# Editing a nanobody against ORF26

The target was ORF26 from Nitrosopumilaceae spindle-shaped virus.

Target sequence: MAGMKKIFLDENIRNAKLVRKLRKLGYKLVFTPQGVSDYDLEDWLVTRDDIVMVTKDIEFDLKFVENKSFLIDHSEPVNGCVILIDAFMSQFKK

Starting nanobody, numbered sequentially: QVQLVESGGGLVQAGGSLRLSCAASGSISSGNVRGWYRQAPGKQRELVAAIVRNGPAVYADSVKGRFTLSRDNAKNTVYLQMNSLKPEDTAVYYCNVRWRRSYWGQGTQVTVSS

The two are predicted to dock like this:
């Protein structure tokens, strides 16, 4: 079984309600390290094996290999985000 | 590109059943997300049911136990069986498939009369 993955929420999907609901499901969330530029953030995220990046930005999602990112539709309400993210993350728990 | 054709909507009395179909022009077995959304007038589009990758179907709380999502990979088709329909289920239902890009069907109207 692969190690437990953490979730990085891109700014375009991050909100307090989504963070609370994902934490309630037991997920660990990671945030931008202090002092890291947008360019360096991409490199940092791409090199981590233990982080799944979640975004609404198609162009940002396309920079990641399969299974290191998950694209959410821009119109998805918080409850749908929780359901879809949990479903995606469940593949790593086994 | 993937083209999606929805069918199976209509008018039904409360307690009735409908089966929605979404036929795709390409294989949907390898898509990241396959499922159904709905939008009632004046409301946000909401997830109804989806299959994420090769996982089991997941459902919104409001439809659990009443709706069943299934697929037929040979026909490149996803089905939504809707049982015990309620007036609150009235909406336009949209098929959605994601292969790095999001593809949507045209929508099919479901109307549940009391």
């Amino acid at each position: 079984m692969a190690g437990m993955k953490k979730i990085f929420l891109d700014e375009n999907i991050r909100n307090a309600k989504l963070v609370r609901k994902l934490r309630k499901l037991g997920y660990k969330l990671v945030f931008t390290p202090q002092g890291v530029s947008d360019y360096d953030l991409e490199d940092w995220l791409v090199t981590r094996d233990d982080i799944v990046m979640v975004t609404k930005d198609i162009e940002f999602d396309l920079k990641f290999v399969e299974n290191k990112s998950f694209l959410i539709d821009h119109s998805e309400p918080v409850n749908g985000c929780v359901i879809l993210i949990d479903a995606f993350m469940s593949q790593f728990k086994k | 590109q993937v083209q999606l054709v929805e069918s199976g909507g209509g008018l039904v009395q409360a307690g009735g059943s409908l089966r929605l179909s979404c036929a795709a022009s390409g294989s949907i077995s390898s898509g990241n997300v396959r499922g159904w959304y709905r939008q009632a007038p004046g409301k946000q589009r909401e997830l109804v049911a989806a299959i994420v990758r090769n996982g089991p179907a997941v459902y919104a709380d409001s439809v659990k136990g009443r709706f069943t999502l299934s697929r037929d990979n040979a026909k490149n088709t996803v089905y939504l069986q809707m049982n015990s329909l309620k007036p609150e289920d009235t909406a336009v239902y949209y098929c959605n498939v994601r292969w790095r890009r999001s593809y949507w069907g045209q929508g099919t109207q479901v109307t549940v009369s009391s």

All structures and binding outcomes here were predicted by computation, and none was measured.

## Ser102Trp

The Ser102Trp edit seemed to hurt predicted binding, so the starting design remained the baseline. In the binder's CDR3 loop, Ser102 had only grazed target Asp73. The mutant could not be placed reliably on the target, which suggested that a bulky indole fitted poorly here.

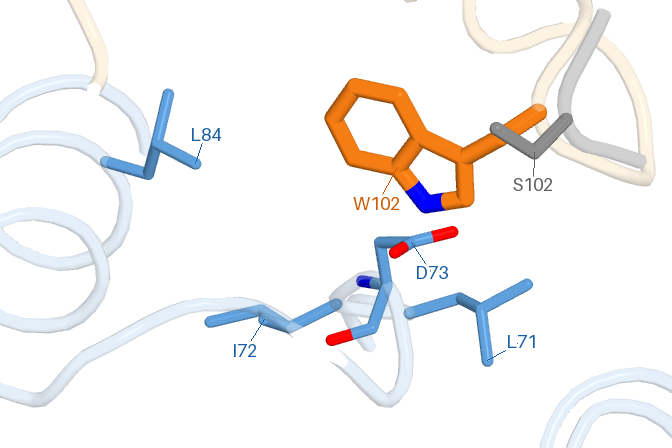
Ser102Trp is shown near target Asp73 and Leu84, with the old side chain gray, the new one orange and target residues blue. Each close-up shows one of several predicted models, with close polar atoms joined by dashes; the description keeps to bonds found in a majority of the models.

## Asn32Leu/Arg53Met

The Asn32Leu/Arg53Met mutant was expected to bind on par with the baseline and was not kept. Binder position 32, in CDR1, made no lasting contact in either form. In CDR2, methionine preserved Arg53's packing against target Phe88 but gave up its salt bridge to target Glu66, which therefore appeared dispensable.

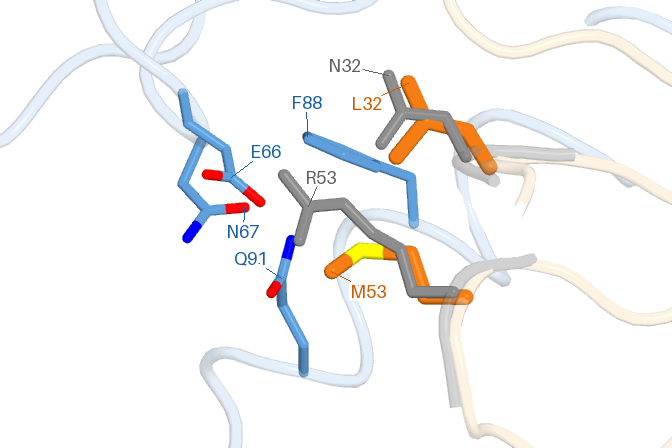
Asn32Leu/Arg53Met is shown with target Glu66, Asn67, Phe88 and Gln91.

## Arg100Trp

Relative to the baseline, Arg100Trp made the nanobody a poorer predicted binder. The CDR3 arginine had rested against target Leu62, whereas the mutant had no dependable binding mode. A hydrophobic neighbor was apparently not enough to make an aromatic ring suitable.

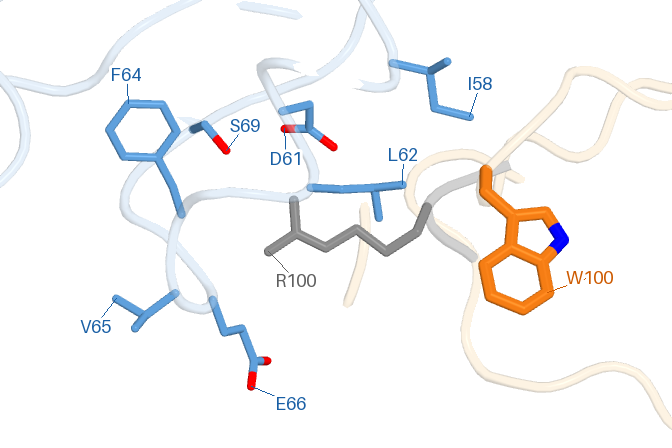
Arg100Trp is shown with target Asp61, Leu62, Phe64 and Glu66.

## Gly31Asn

The Gly31Asn edit seemed to help predicted binding greatly, and the mutant became the baseline. Glycine had made no stable contact from CDR1, but asparagine lay against target Asn67 and hydrogen-bonded to it. Two amides pair readily because each can donate and accept.

Elsewhere, binder Ser29 gained a hydrogen bond to target Glu66, while binder Val33 and Pro56 met target Phe88 and Ser90, respectively. Binder Val52 left target Phe70 and Phe88, and binder Arg53 lost its salt bridge. The benefit may have reflected this resettling as well as the amide pair.

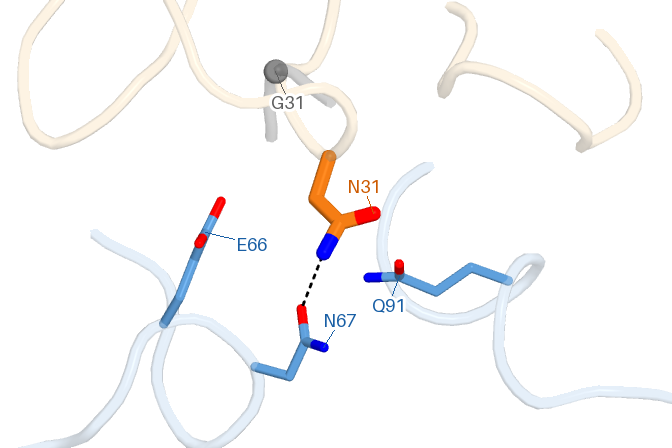
Gly31Asn is shown with target Glu66, Asn67 and Gln91, the old binder laid onto the new pose.

## Pro56Leu

The Pro56Leu mutant was expected to bind far more weakly than the baseline. The CDR2 proline had sat against target Ser90, and with leucine no convincing complex emerged. Proline restricts the backbone, so its removal may have loosened a useful loop shape.

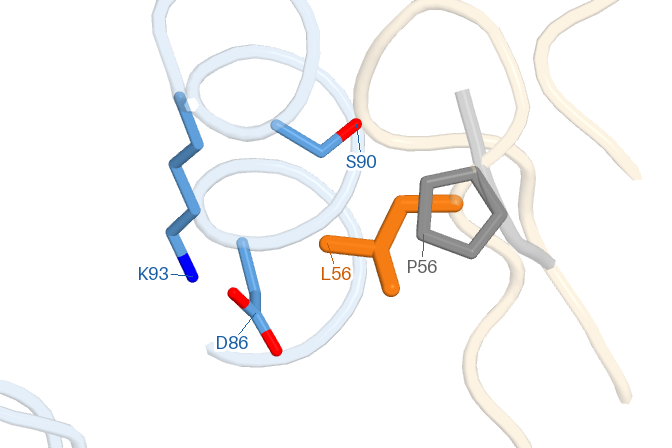
Pro56Leu is laid onto the earlier pose beside target Asp86, Ser90 and Lys93.

## Arg101Phe

Arg101Phe left the nanobody an equivalent predicted binder, and the baseline stood. Both side chains packed against target Ile58 from CDR3, suggesting that this contact needed nonpolar surface more than charge.

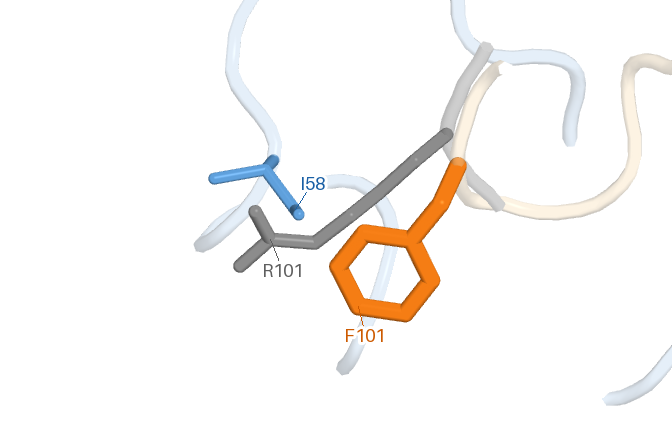
Arg101Phe is shown with target Ile58.

## Ala50Gly/Arg101Lys

The Ala50Gly/Arg101Lys edits seemed to hurt predicted binding severely. In CDR2, Ala50 had lightly touched target Ile83, Leu84 and Ala87, while binder Arg101 had met target Ile58. The mutant's placement was uncertain. Glycine may have added flexibility or lysine lacked reach, but neither edit was tested alone.

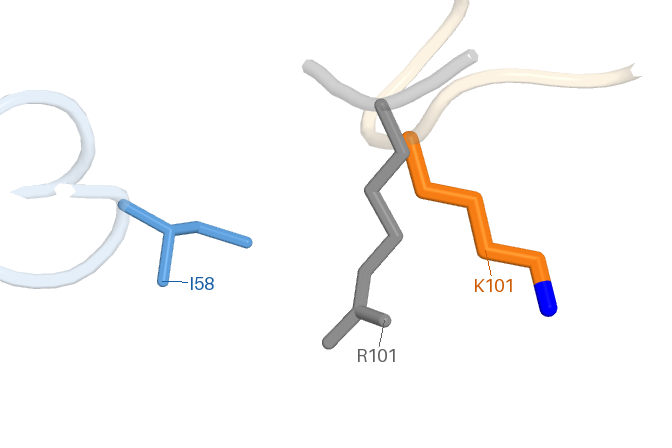
Arg101Lys is laid onto the earlier pose beside target Ile58.

## Arg98Trp

For the Arg98Trp mutant, expected binding was much weaker than the baseline's. The CDR3 arginine had formed salt bridges with target Asp73 and Glu76 while lying against target Phe70 and Leu84. Tryptophan contacted target Phe70, Ile72 and Asp73 but offered no charge, and binder Ser102 lost its hydrogen bond to that aspartate. Packing apparently could not replace charge pairing at this acidic patch.

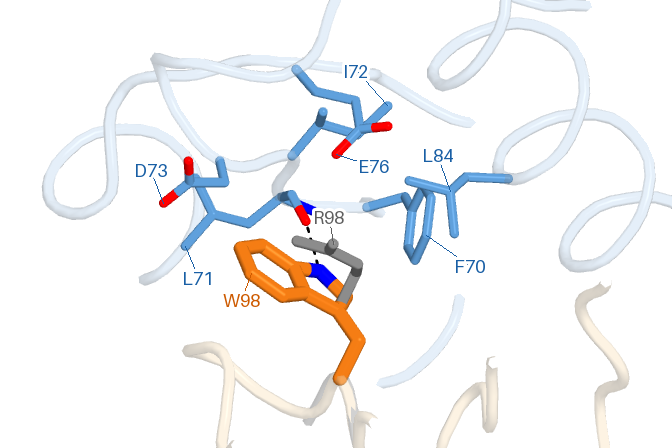
Arg98Trp is shown with target Phe70, Asp73, Glu76 and Leu84.

## Val33Ile/Gly55Asp

Relative to the baseline, Val33Ile/Gly55Asp made a far poorer predicted binder, with no reliable docked arrangement. In CDR1, Val33 had nestled against target Phe70 and Phe88, and in CDR2, Gly55 had brushed target Ser90. Either crowding at the rings or strain from replacing a loop glycine could have been responsible.

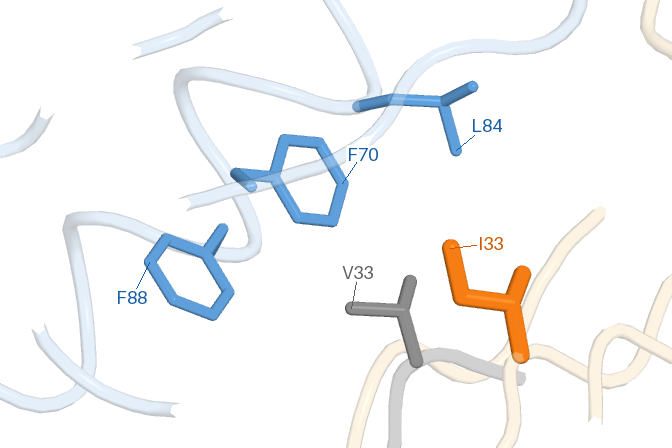
Val33Ile is shown with target Phe70, Leu84 and Phe88.

## Ser102Arg

The Ser102Arg edit seemed to hurt modelled binding badly. It exchanged serine's hydrogen bond to target Asp73 for salt bridges to both Asp73 and Glu76. However, binder Arg98 lost its own bridge to Asp73, and binder Ser29 and Val33 parted from target Glu66 and Phe88, respectively. As with tryptophan, a large side chain here may have disturbed the surrounding fit.

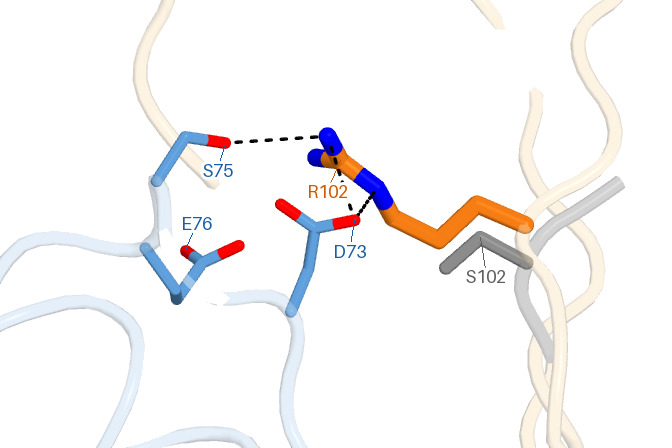
Ser102Arg is shown with target Asp73, Ser75 and Glu76.

## Arg100Leu

The Arg100Leu mutant was expected to bind more weakly than the baseline. Besides touching target Leu62, binder Arg100 by then formed a salt bridge with target Asp61 and hydrogen bonds to the target backbone at Asp61 and Phe64. Leucine only skimmed target Ile58, Leu62 and Leu71. Together with the tryptophan result, this pointed to a need for arginine's charged, hydrogen-bonding tip.

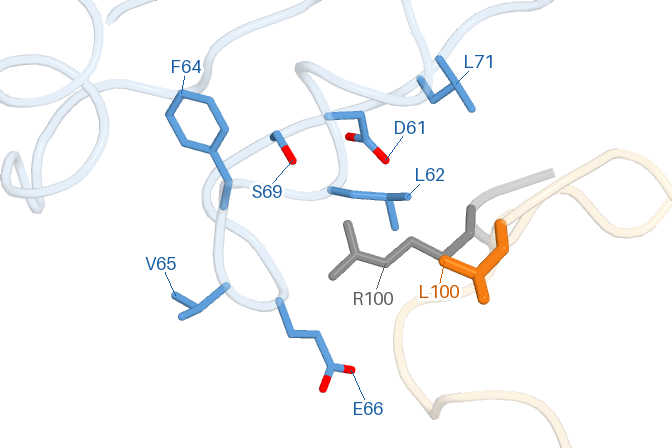
Arg100Leu is shown with target Asp61, Leu62, Phe64 and Leu71.

## Ile51Asn

Ile51Asn made the nanobody a poorer predicted binder than the baseline. The CDR2 isoleucine had scarcely reached target Ala87, and asparagine held no contact, so the effect was probably indirect. Binder Val52 and Arg53 gained packing, but CDR1 lost its hydrogen bonds to target Glu66 and Asn67 and its contact with target Phe88.

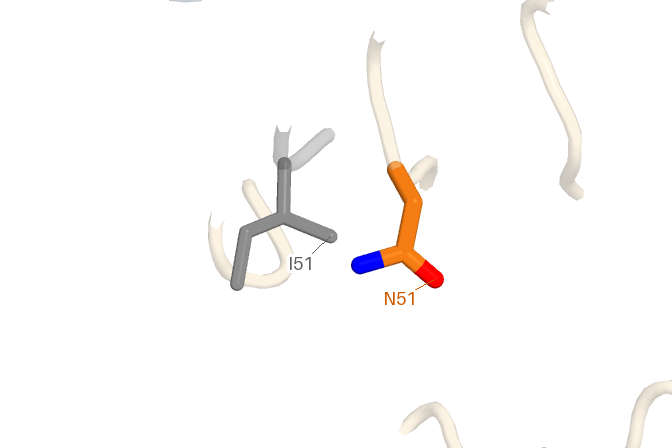
Ile51Asn is shown with no target residue close enough to draw.

## Ala50Ile

The Ala50Ile edit seemed to hurt predicted binding greatly, leaving no trustworthy model of the complex. Alanine had just reached Ile83, Leu84 and Ala87 on a target helix. Although that surface was hydrophobic, it may have left too little room for a branched side chain.

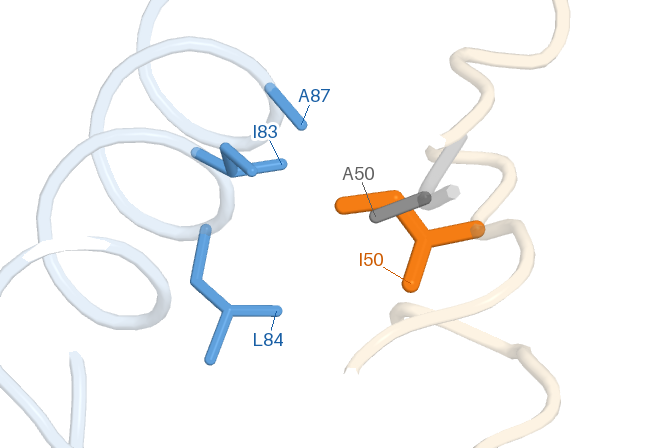
Ala50Ile is shown with target Ile83, Leu84 and Ala87.

## Val58Ala

The Val58Ala mutant was expected to bind more strongly, and the edit joined Gly31Asn in the baseline. From CDR2, alanine retained valine's contacts with target Ile83, Asp86 and Ala87. Target Phe88 passed from binder Val33 to Val52, and target Asp73 lost its bonds to binder Arg98 and Ser102. These contacts did not explain the gain, though a smaller residue may have sat more easily against the helix.

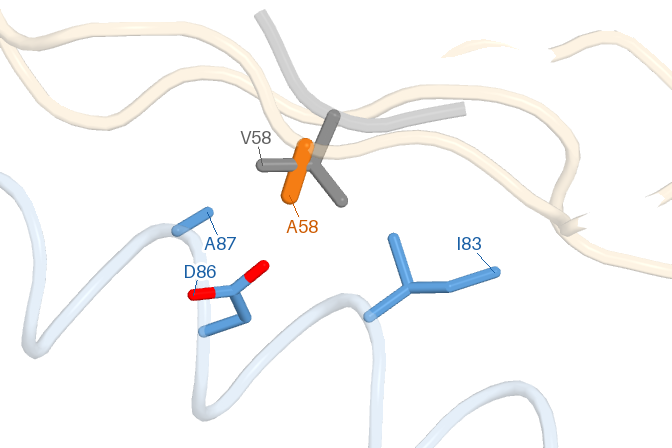
Val58Ala is shown with target Ile83, Asp86 and Ala87.

## Ala58Leu/Arg98Asn

Relative to the baseline, Ala58Leu/Arg98Asn made a much poorer predicted binder. Leucine lost contact with target Ile83. Asparagine touched target Phe70 and hydrogen-bonded to the backbone of target Leu71, but the salt bridge to target Glu76 was gone. Added bulk and lost charge were both plausible causes and could not be separated.

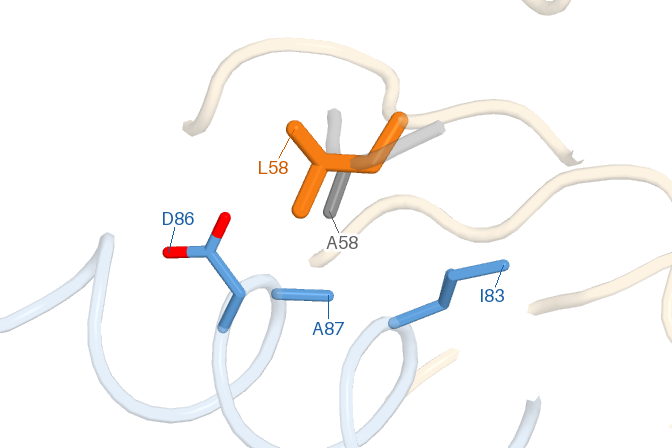
Ala58Leu is shown with target Ile83, Asp86 and Ala87.

## Ile51Phe/Ala58Asp

The Ile51Phe/Ala58Asp edits seemed to hurt predicted binding sharply. Phenylalanine found no steady partner, while aspartate left target Ile83 and brought a negative charge close to target Asp86. Binder Arg98 also lost its bridge to target Glu76. Repulsion was a likely contributor, although the phenylalanine could not be excluded.

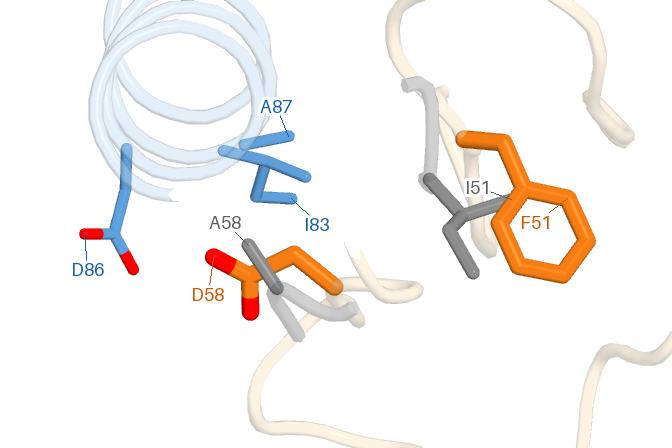
Ile51Phe/Ala58Asp is shown with target Ile83, Asp86 and Ala87.

## Val52Tyr

For the Val52Tyr mutant, expected binding matched the baseline's, and the edit was not kept. The CDR2 valine had lain against target Ala87 and Phe88. Tyrosine instead met target Phe88 and Gln91 and hydrogen-bonded to target Asn67, in what appeared to be an even exchange.

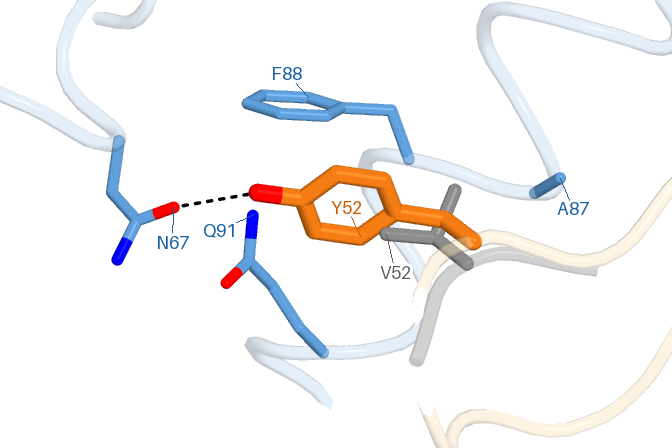
Val52Tyr is shown with target Asn67, Ala87, Phe88 and Gln91.

## Val52Thr/Trp99Arg

Val52Thr/Trp99Arg made the nanobody a better predicted binder than the baseline, and both edits were kept. Threonine only grazed target Ala87, Phe88 and Gln91, while binder Val33 regained Phe88.

In CDR3, Trp99 had simply leaned on target Glu66. Arginine kept that contact, reached target Phe70 and formed a salt bridge with target Asp61. It also hydrogen-bonded to target Ser69 and to the backbone at Glu66 and Ser69. This network offered a plausible explanation, but neither edit was isolated.

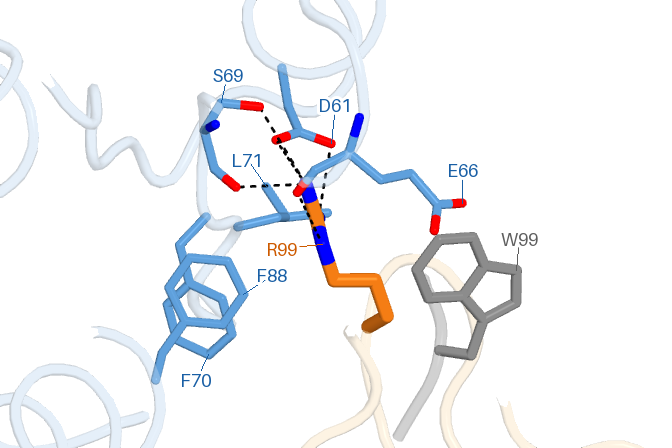
Trp99Arg is shown with target Asp61, Glu66, Ser69 and Phe70.

## The resulting design

The best design carried Gly31Asn/Val52Thr/Val58Ala/Trp99Arg. It had a confidently modelled interface and was predicted to bind far better than the starting nanobody.

Final sequence: QVQLVESGGGLVQAGGSLRLSCAASGSISSNNVRGWYRQAPGKQRELVAAITRNGPAAYADSVKGRFTLSRDNAKNTVYLQMNSLKPEDTAVYYCNVRRRRSYWGQGTQVTVSS

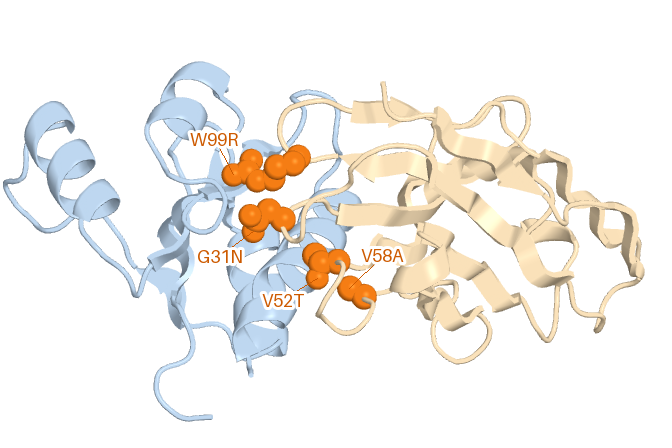
The whole complex is shown with the target pale blue, the binder pale orange and the side chains that differ from the start as orange spheres.

## What ORF26 asked of a binder

The predictions favored CDR3 arginines facing the target's acidic residues: Arg98 at Glu76, Arg99 at Asp61, and Arg100 at Asp61 and Glu66, with the latter two also bonding to the target backbone. In CDR1, they favored asparagine at position 31 beside target Asn67, the only single edit to bring a large gain.

Mostly nonpolar packing completed the site. Binder Val33 met target Phe70 and Phe88, while Pro56 and a small Ala58 lay along the target helix. The unedited framework contributed Leu47 against that helix and a hydrogen bond from Tyr37 to target Glu76. Binder positions 52 and 101 tolerated aromatic residues without benefit.

The predictions disfavored uncharged replacements for binder Arg98 or Arg100, bulk at positions 50 and 102, leucine in place of Pro56, and asparagine in place of Ile51. Less certainly, since the evidence came from paired edits, they also argued against a large or acidic residue at binder position 58, next to target Asp86.